A binder for this site on the single-stranded DNA-binding protein from Nocardiaceae had to deal with mixed chemistry. Strands carrying hydrophobic and charged side chains lay beside polar, acidic loops. Covering the greasy parts of such a surface is generally favorable, but it can also strip water from the neighboring charges, which then need new partners.

The target sequence was: MAEAPDPDRENPAAYEVLSERDFALLVKDPDSAVGRKIVLFGVVTQFDAATGTRQFRADTGPIQLESAYAYNQNTAVEARDAALVADVVEDDVVKMYVEVGGSVSYDTQIGGRTTVPGVIVNMIEIVD

The starting binder, a nanobody of 112 residues, was: EVQLVESGGGLVQAGGSLRLSCVASGITKSGPFMAWYRQPPGNERDWVATIGTSSTWYADSVKGRFTVSRDNAKNTLYLQMNSLEPEDTATYYCWDGYYDIWGQGTLVTVSS

Predicted structure:
Amino acid sequence: MAEAPDPDRENPAAYEVLSERDFALLVKDPDSAVGRKIVLFGVVTQFDAATGTRQFRADTGPIQLESAYAYNQNTAVEARDAALVADVVEDDVVKMYVEVGGSVSYDTQIGGRTTVPGVIVNMIEIVD
Amino acid sequence: EVQLVESGGGLVQAGGSLRLSCVASGITKSGPFMAWYRQPPGNERDWVATIGTSSTWYADSVKGRFTVSRDNAKNTLYLQMNSLEPEDTATYYCWDGYYDIWGQGTLVTVSS
Repeated sequence: MAEAPDPDRENPAAYEVLSERDFALLVKDPDSAVGRKIVLFGVVTQFDAATGTRQFRADTGPIQLESAYAYNQNTAVEARDAALVADVVEDDVVKMYVEVGGSVSYDTQIGGRTTVPGVIVNMIEIVD
Repeated sequence: EVQLVESGGGLVQAGGSLRLSCVASGITKSGPFMAWYRQPPGNERDWVATIGTSSTWYADSVKGRFTVSRDNAKNTLYLQMNSLEPEDTATYYCWDGYYDIWGQGTLVTVSS
């Protein structure tokens, strides 16, 4: 069954800019926000063979911060198309237009599990 | 200071064509995404087209009639509008994704 067309996927204005409070509420229960289009800012913390060709991890937030180290929400990010992130590397500061994908869980090196919000990137800018 | 300035709007009869330009000034960097929007009289601003590094996307209402393009050497975004219809009447706005800024708009009036 083919995925339904989304006429707003490349419409930047369809993406909601959240307050810090609304973002905090969203990340408490990402599964309830699946399909919401939002704007996220962040710093890429891991983008390598272990994450994949279009999957990476980032520390994110809903507003642009002056310091990359201030972003504090660990987020699993998947690009809708690998070409979107061909020039993105670890430590890049980014602005992303994302669709919330729900909760993502993965095993850590120390044997525990981590659950974070997951998002799908439809448009991305590398910013200063 | 970064500014976007649209031009090329005017009065045109249905079936006609116009080419809009959006010149960016004061920029030191550019990102991959820019877009055109339009605001019909008394209505909300509607998305028209987005351009990225190697792809373009269009609202269904303008597909096949409008073409977005850009000339990075001139820091200029274009919108070629063909087969214009009265419902295309609107103020057209340019948007830059890197700076998240808008131009002042240029008015297009399509008469029947």

Numbering runs sequentially along each chain and follows no antibody scheme. All structures and binding outcomes here were computed, and none was measured.

In the starting model, the binder's CDR1 loop lay against the target's C-terminal stretch: Lys29 formed a salt bridge with target Asp128, Pro32 rested on Glu125, and Phe33 met Met123. Binder Tyr37 and Trp47 in the framework, with Thr50 and Trp57 in CDR2, held the target segment from Glu10 to Ala13. From CDR3, Trp95 touched target Pro12 and Tyr97, Tyr98 reached target Val127 and Asp128, and Asp100 paired with target Lys95.

The first step introduced G31V in CDR1, and the predicted verdict for binding was a large impairment. Binder Gly31 had only grazed target Glu125, yet with valine the complex could not be modelled reliably. Glycine allows backbone shapes that a branched residue resists, so the loop's conformation may have suffered. The starting design remained the running best.

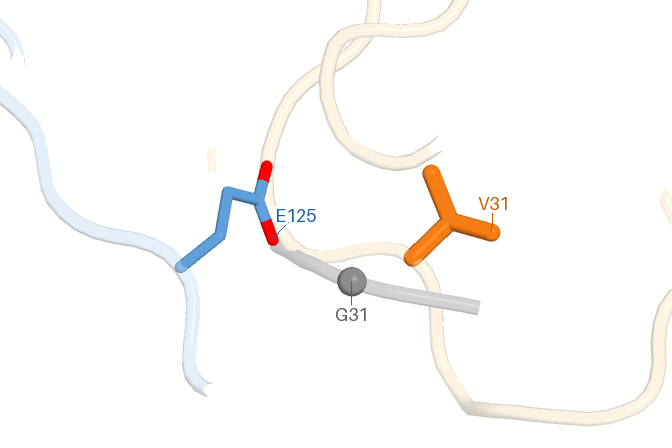
G31V near target Glu125, with the variant laid onto the earlier pose, the old residue in gray, the new one in orange and the target's in blue. The close-ups each come from a single predicted structure, whose polar contacts are dashed; the text counts only contacts that most of the models share.

Next came G97D in CDR3, and its computed consequence for complex formation was a gain. Binder Gly97 had made only glancing contact with target Lys95, Tyr97 and Glu125. Aspartate formed a salt bridge with that lysine and a hydrogen bond with the tyrosine, both natural partners for a carboxylate. Elsewhere, binder Phe33 settled against target Tyr97 and binder Thr53 gained hydrogen bonds to target Glu125, while binder Lys29 lost its packing against target Asp128. G97D was carried forward.

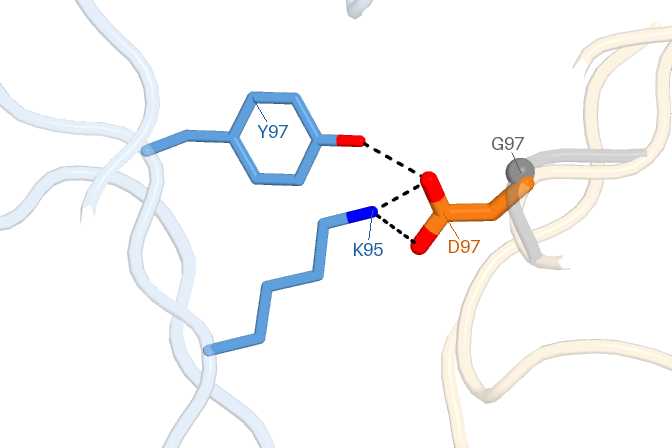
G97D with target Lys95 and Tyr97, the old binder laid onto the new pose.

The effect of D97W on modelled binding, judged against the new running best, was a large reduction. Tryptophan removed the carboxylate that had engaged target Lys95 and Tyr97, and no dependable binding arrangement emerged. Both the lost charge and the added bulk could have contributed.

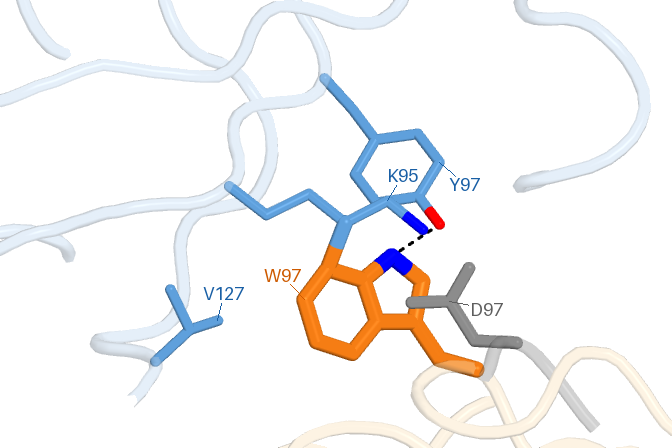
D97W with target Lys95, Tyr97 and Val127.

For the P32D variant, predicted affinity declined. Binder Pro32 in CDR1 had rested against target Glu125, whereas aspartate only brushed target Lys95, Glu125 and Val127. The mutation gave up a rigid ring and put a negative charge near an acidic residue, and either might have been costly.

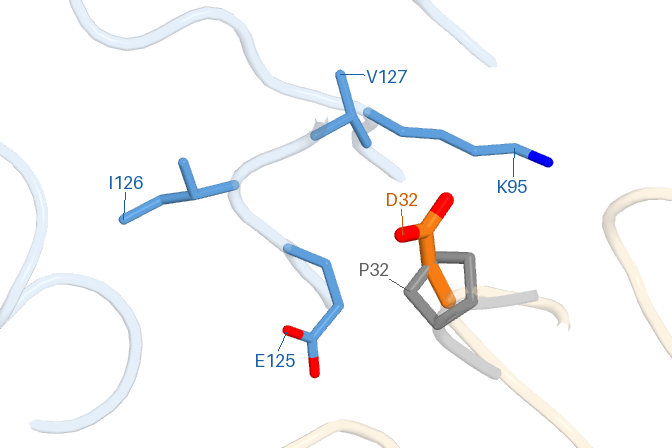
P32D with target Lys95, Glu125, Ile126 and Val127.

When F33W was introduced at the next CDR1 position, the computed verdict was a severe impairment of binding. Binder Phe33 had nestled among target Tyr97, Met123, Ile124 and Glu125, but the variant could not be placed with confidence. Tryptophan is also aromatic, so its larger ring system was perhaps a poor fit for the space.

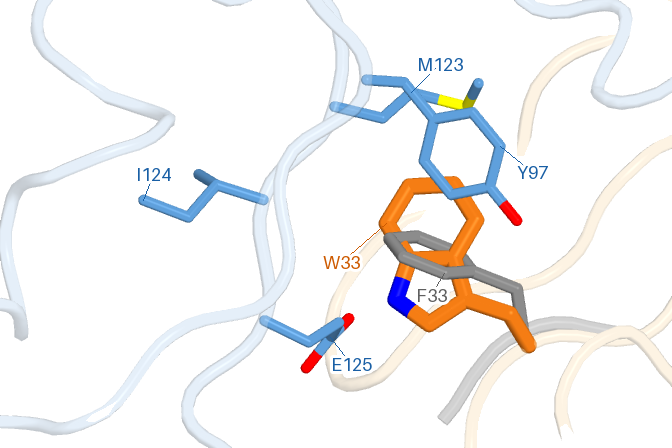
F33W laid onto the earlier pose, with target Tyr97, Met123, Ile124 and Glu125.

D97E lengthened the CDR3 acid by a single methylene, and the predicted consequence was a large loss in binding. Glutamate kept the salt bridge to target Lys95 and the hydrogen bond to target Tyr97, and it even packed against both residues. The contacts did not explain the result, although a longer side chain may have been harder to hold in place.

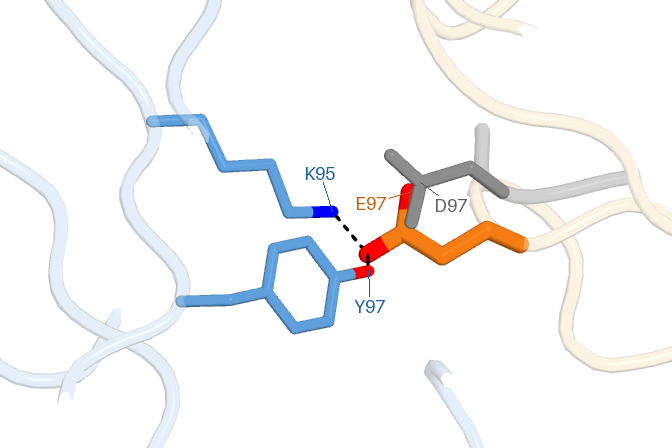
D97E with target Lys95 and Tyr97.

Judged against the running best, T50N in CDR2 sharply reduced modelled binding. Binder Thr50 had hydrogen-bonded to the backbone of target Glu10 and leaned on Pro12. Asparagine kept only the proline contact, and binder Phe33 also lost its contact with target Ile124. Hydrogen bonds depend on distance and angle, which may be why another polar side chain could not stand in.

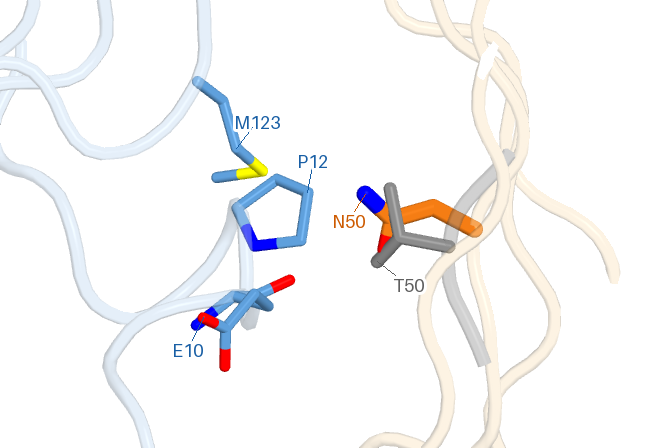
T50N with target Glu10, Pro12 and Met123.

For the G52H variant, also in CDR2, expected affinity fell steeply. Binder Gly52 had just skimmed target Glu125, and histidine left the binder's placement uncertain. There may have been no room for a ring next to binder Thr53, which hydrogen-bonded to the same glutamate.

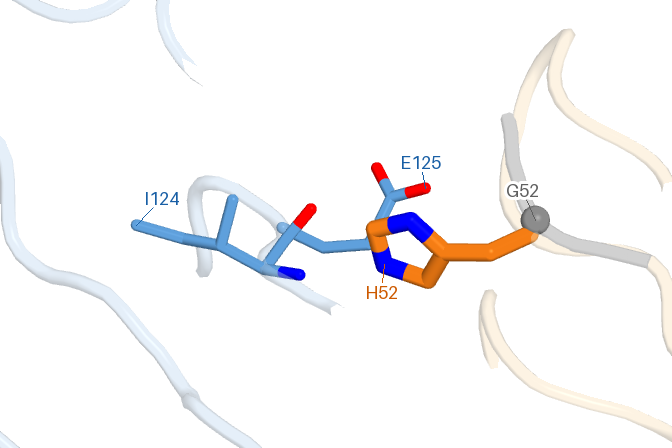
G52H laid onto the earlier pose, with target Ile124 and Glu125.

With F33N, the predicted verdict for binding was a large impairment. The phenyl ring that had covered target Tyr97 and the stretch from Met123 to Glu125 became a small polar amide, and no trustworthy complex resulted. Together with F33W, this suggested that the position needed both hydrophobicity and a particular size.

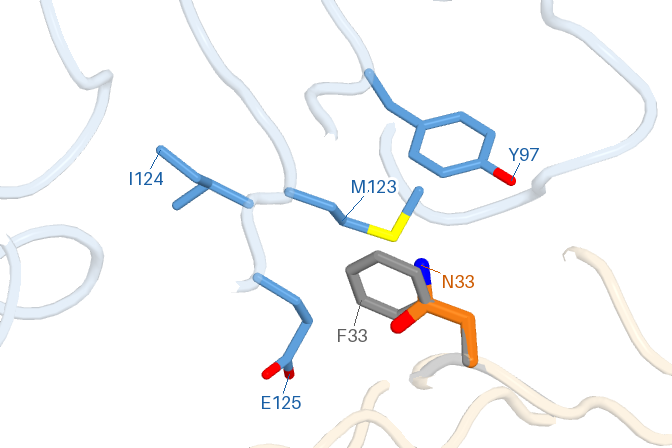
F33N laid onto the earlier pose, with target Tyr97, Met123, Ile124 and Glu125.

The next step was W95F in CDR3, and its computed consequence for complex formation was a heavy loss. Binder Trp95 had lain against target Pro12, while the phenylalanine variant found no well-defined position. Proline stacks well on aromatic faces, and the broad indole may have been needed for that or to support the binder's own loop.

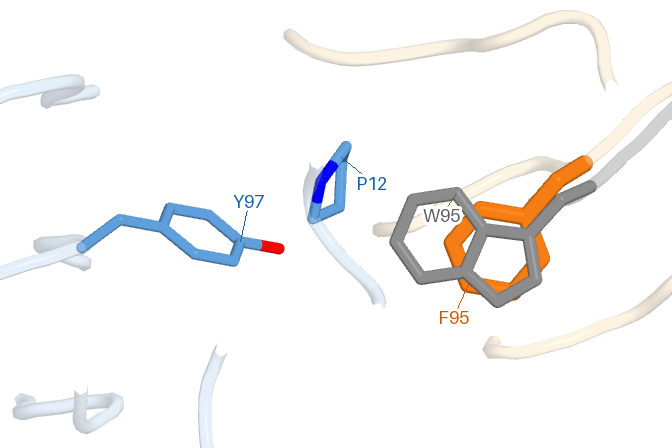
W95F with target Pro12 and Tyr97.

The effect of T50H on predicted binding was a large reduction from the running best. Threonine had engaged the backbone of target Glu10 and the ring of Pro12, but histidine gave no reliable model. Both replacements for binder Thr50 were larger and lacked its hydroxyl, which pointed to a need for a compact hydrogen-bond donor.

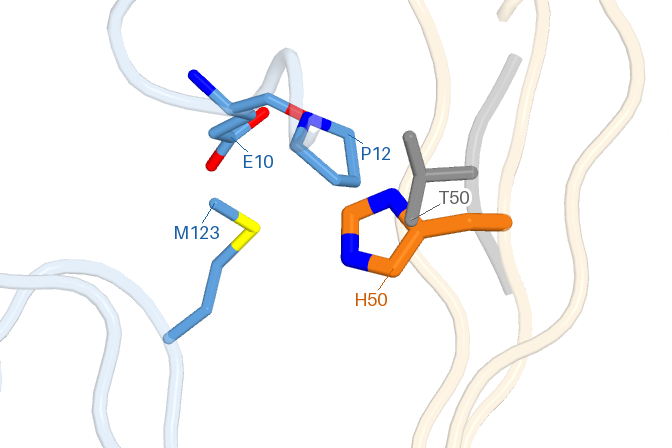
T50H with target Glu10, Pro12 and Met123.

For the P32E variant, computed affinity dropped. Glutamate lay against target Glu125 just as proline had, so lost contact was not the explanation. As with P32D, repulsion between acids or a less rigid CDR1 was a plausible cause.

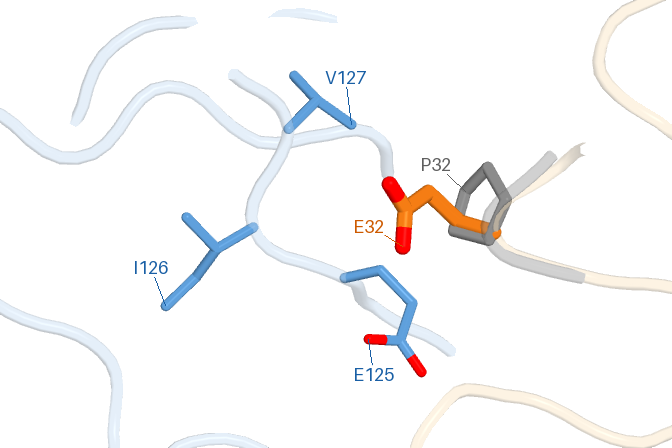
P32E with target Glu125, Ile126 and Val127.

When Y98R was introduced in CDR3, the predicted verdict for binding was an improvement. Despite its contacts in the starting model, binder Tyr98 had no persistent partner in the running best, and arginine had none at this step either. Elsewhere, binder Lys29 gained a salt bridge with target Asp128, and binder Pro32 gained contact with target Val127. The added positive charge may have suited the target's acidic C-terminus. Y98R joined G97D in the running best.

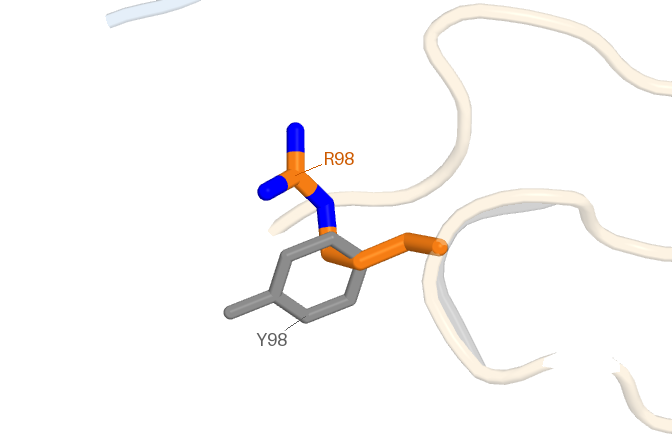
Y98R, with no target residue close enough to be drawn.

Then came D97S, and its modelled consequence for complex formation was a large loss. Binder Asp97 had packed against target Lys95, paired with its charge and hydrogen-bonded to target Tyr97. With serine there was no convincing complex, suggesting that a short, neutral hydroxyl could not replace the carboxylate.

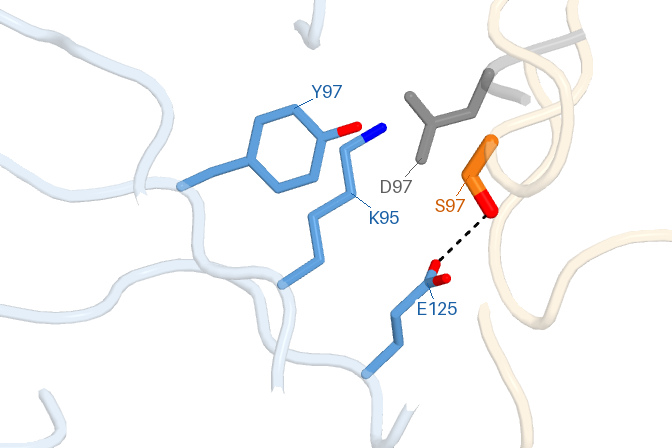
D97S with target Lys95, Tyr97 and Glu125.

The effect of W57F on predicted binding, judged against the running best, was about neutral. At this CDR2 position, phenylalanine lay against target Glu10 and Met123 as tryptophan had, so the smaller ring apparently supplied enough surface. With no clear gain, binder Trp57 stayed.

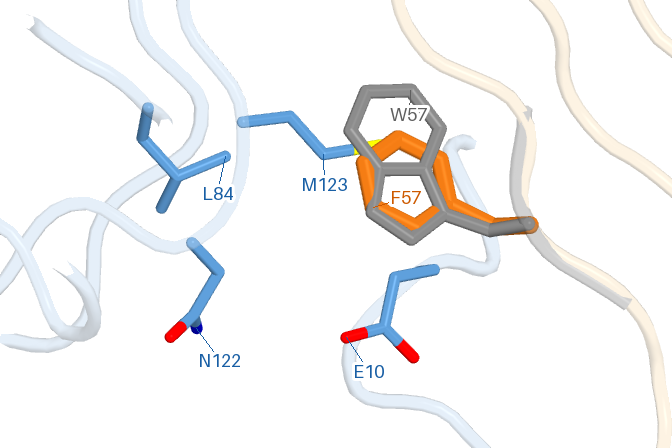
W57F with target Glu10, Leu84, Asn122 and Met123.

For the D97N variant, expected affinity declined sharply. Where aspartate had held target Lys95 and Tyr97, asparagine left the binder without a credible placement. The two side chains are nearly the same size and shape, making this the clearest sign that the negative charge mattered.

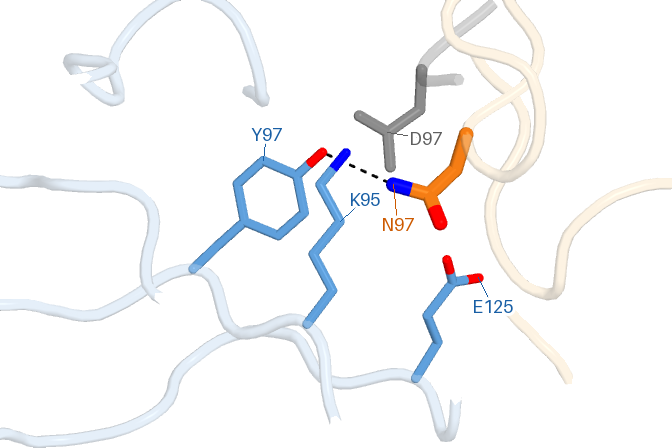
D97N with target Lys95, Tyr97 and Glu125.

When S55L was introduced in CDR2, the computed verdict for binding was an improvement. Binder Ser55 had made no lasting contact, whereas leucine reached Leu84 in a target helix. Burying the two leucines against each other probably extended the hydrophobic part of the interface. S55L was kept.

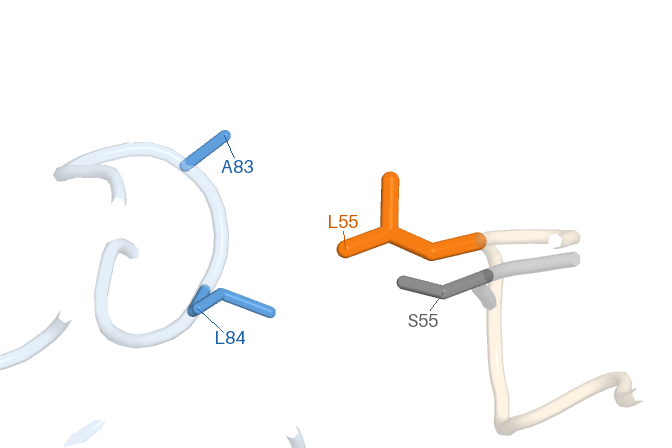
S55L with target Ala83 and Leu84.

The best design overall was G97D+Y98R+S55L, which was predicted to bind far better than the start. Its interface was modelled with confidence, and in this model binder Arg98 did form a salt bridge with target Asp128.

Its sequence was: EVQLVESGGGLVQAGGSLRLSCVASGITKSGPFMAWYRQPPGNERDWVATIGTSLTWYADSVKGRFTVSRDNAKNTLYLQMNSLEPEDTATYYCWDDRYDIWGQGTLVTVSS

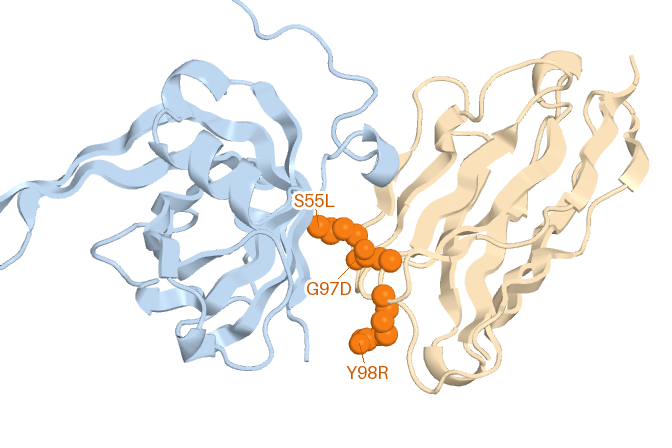
The whole final complex, with the target in pale blue, the binder in pale orange and the side chains of G97D+Y98R+S55L as orange spheres.

Against this target, the predictions favored closely fitted hydrophobic groups together with precisely placed charges. Binder position 97 called for aspartate, whose charge and short reach appeared to suit target Lys95 and Tyr97. Binder Phe33 was preferred on the strands around target Met123, Trp95 on target Pro12, and Thr50 at the backbone of target Glu10. Leucine at binder position 55 and arginine at 98 added to the predicted binding, while position 57 accepted either tryptophan or phenylalanine. Binder Lys29, Tyr37, Trp47 and Thr53 also contributed contacts, but they were never varied.

The predictions disfavored bulkier residues in place of binder Gly31 and Gly52, and acids in place of Pro32, all of which lay near target Glu125. They also argued against trusting a swap because it looks conservative: D97E, D97N, F33W and W95F each carried a large computed cost in binding.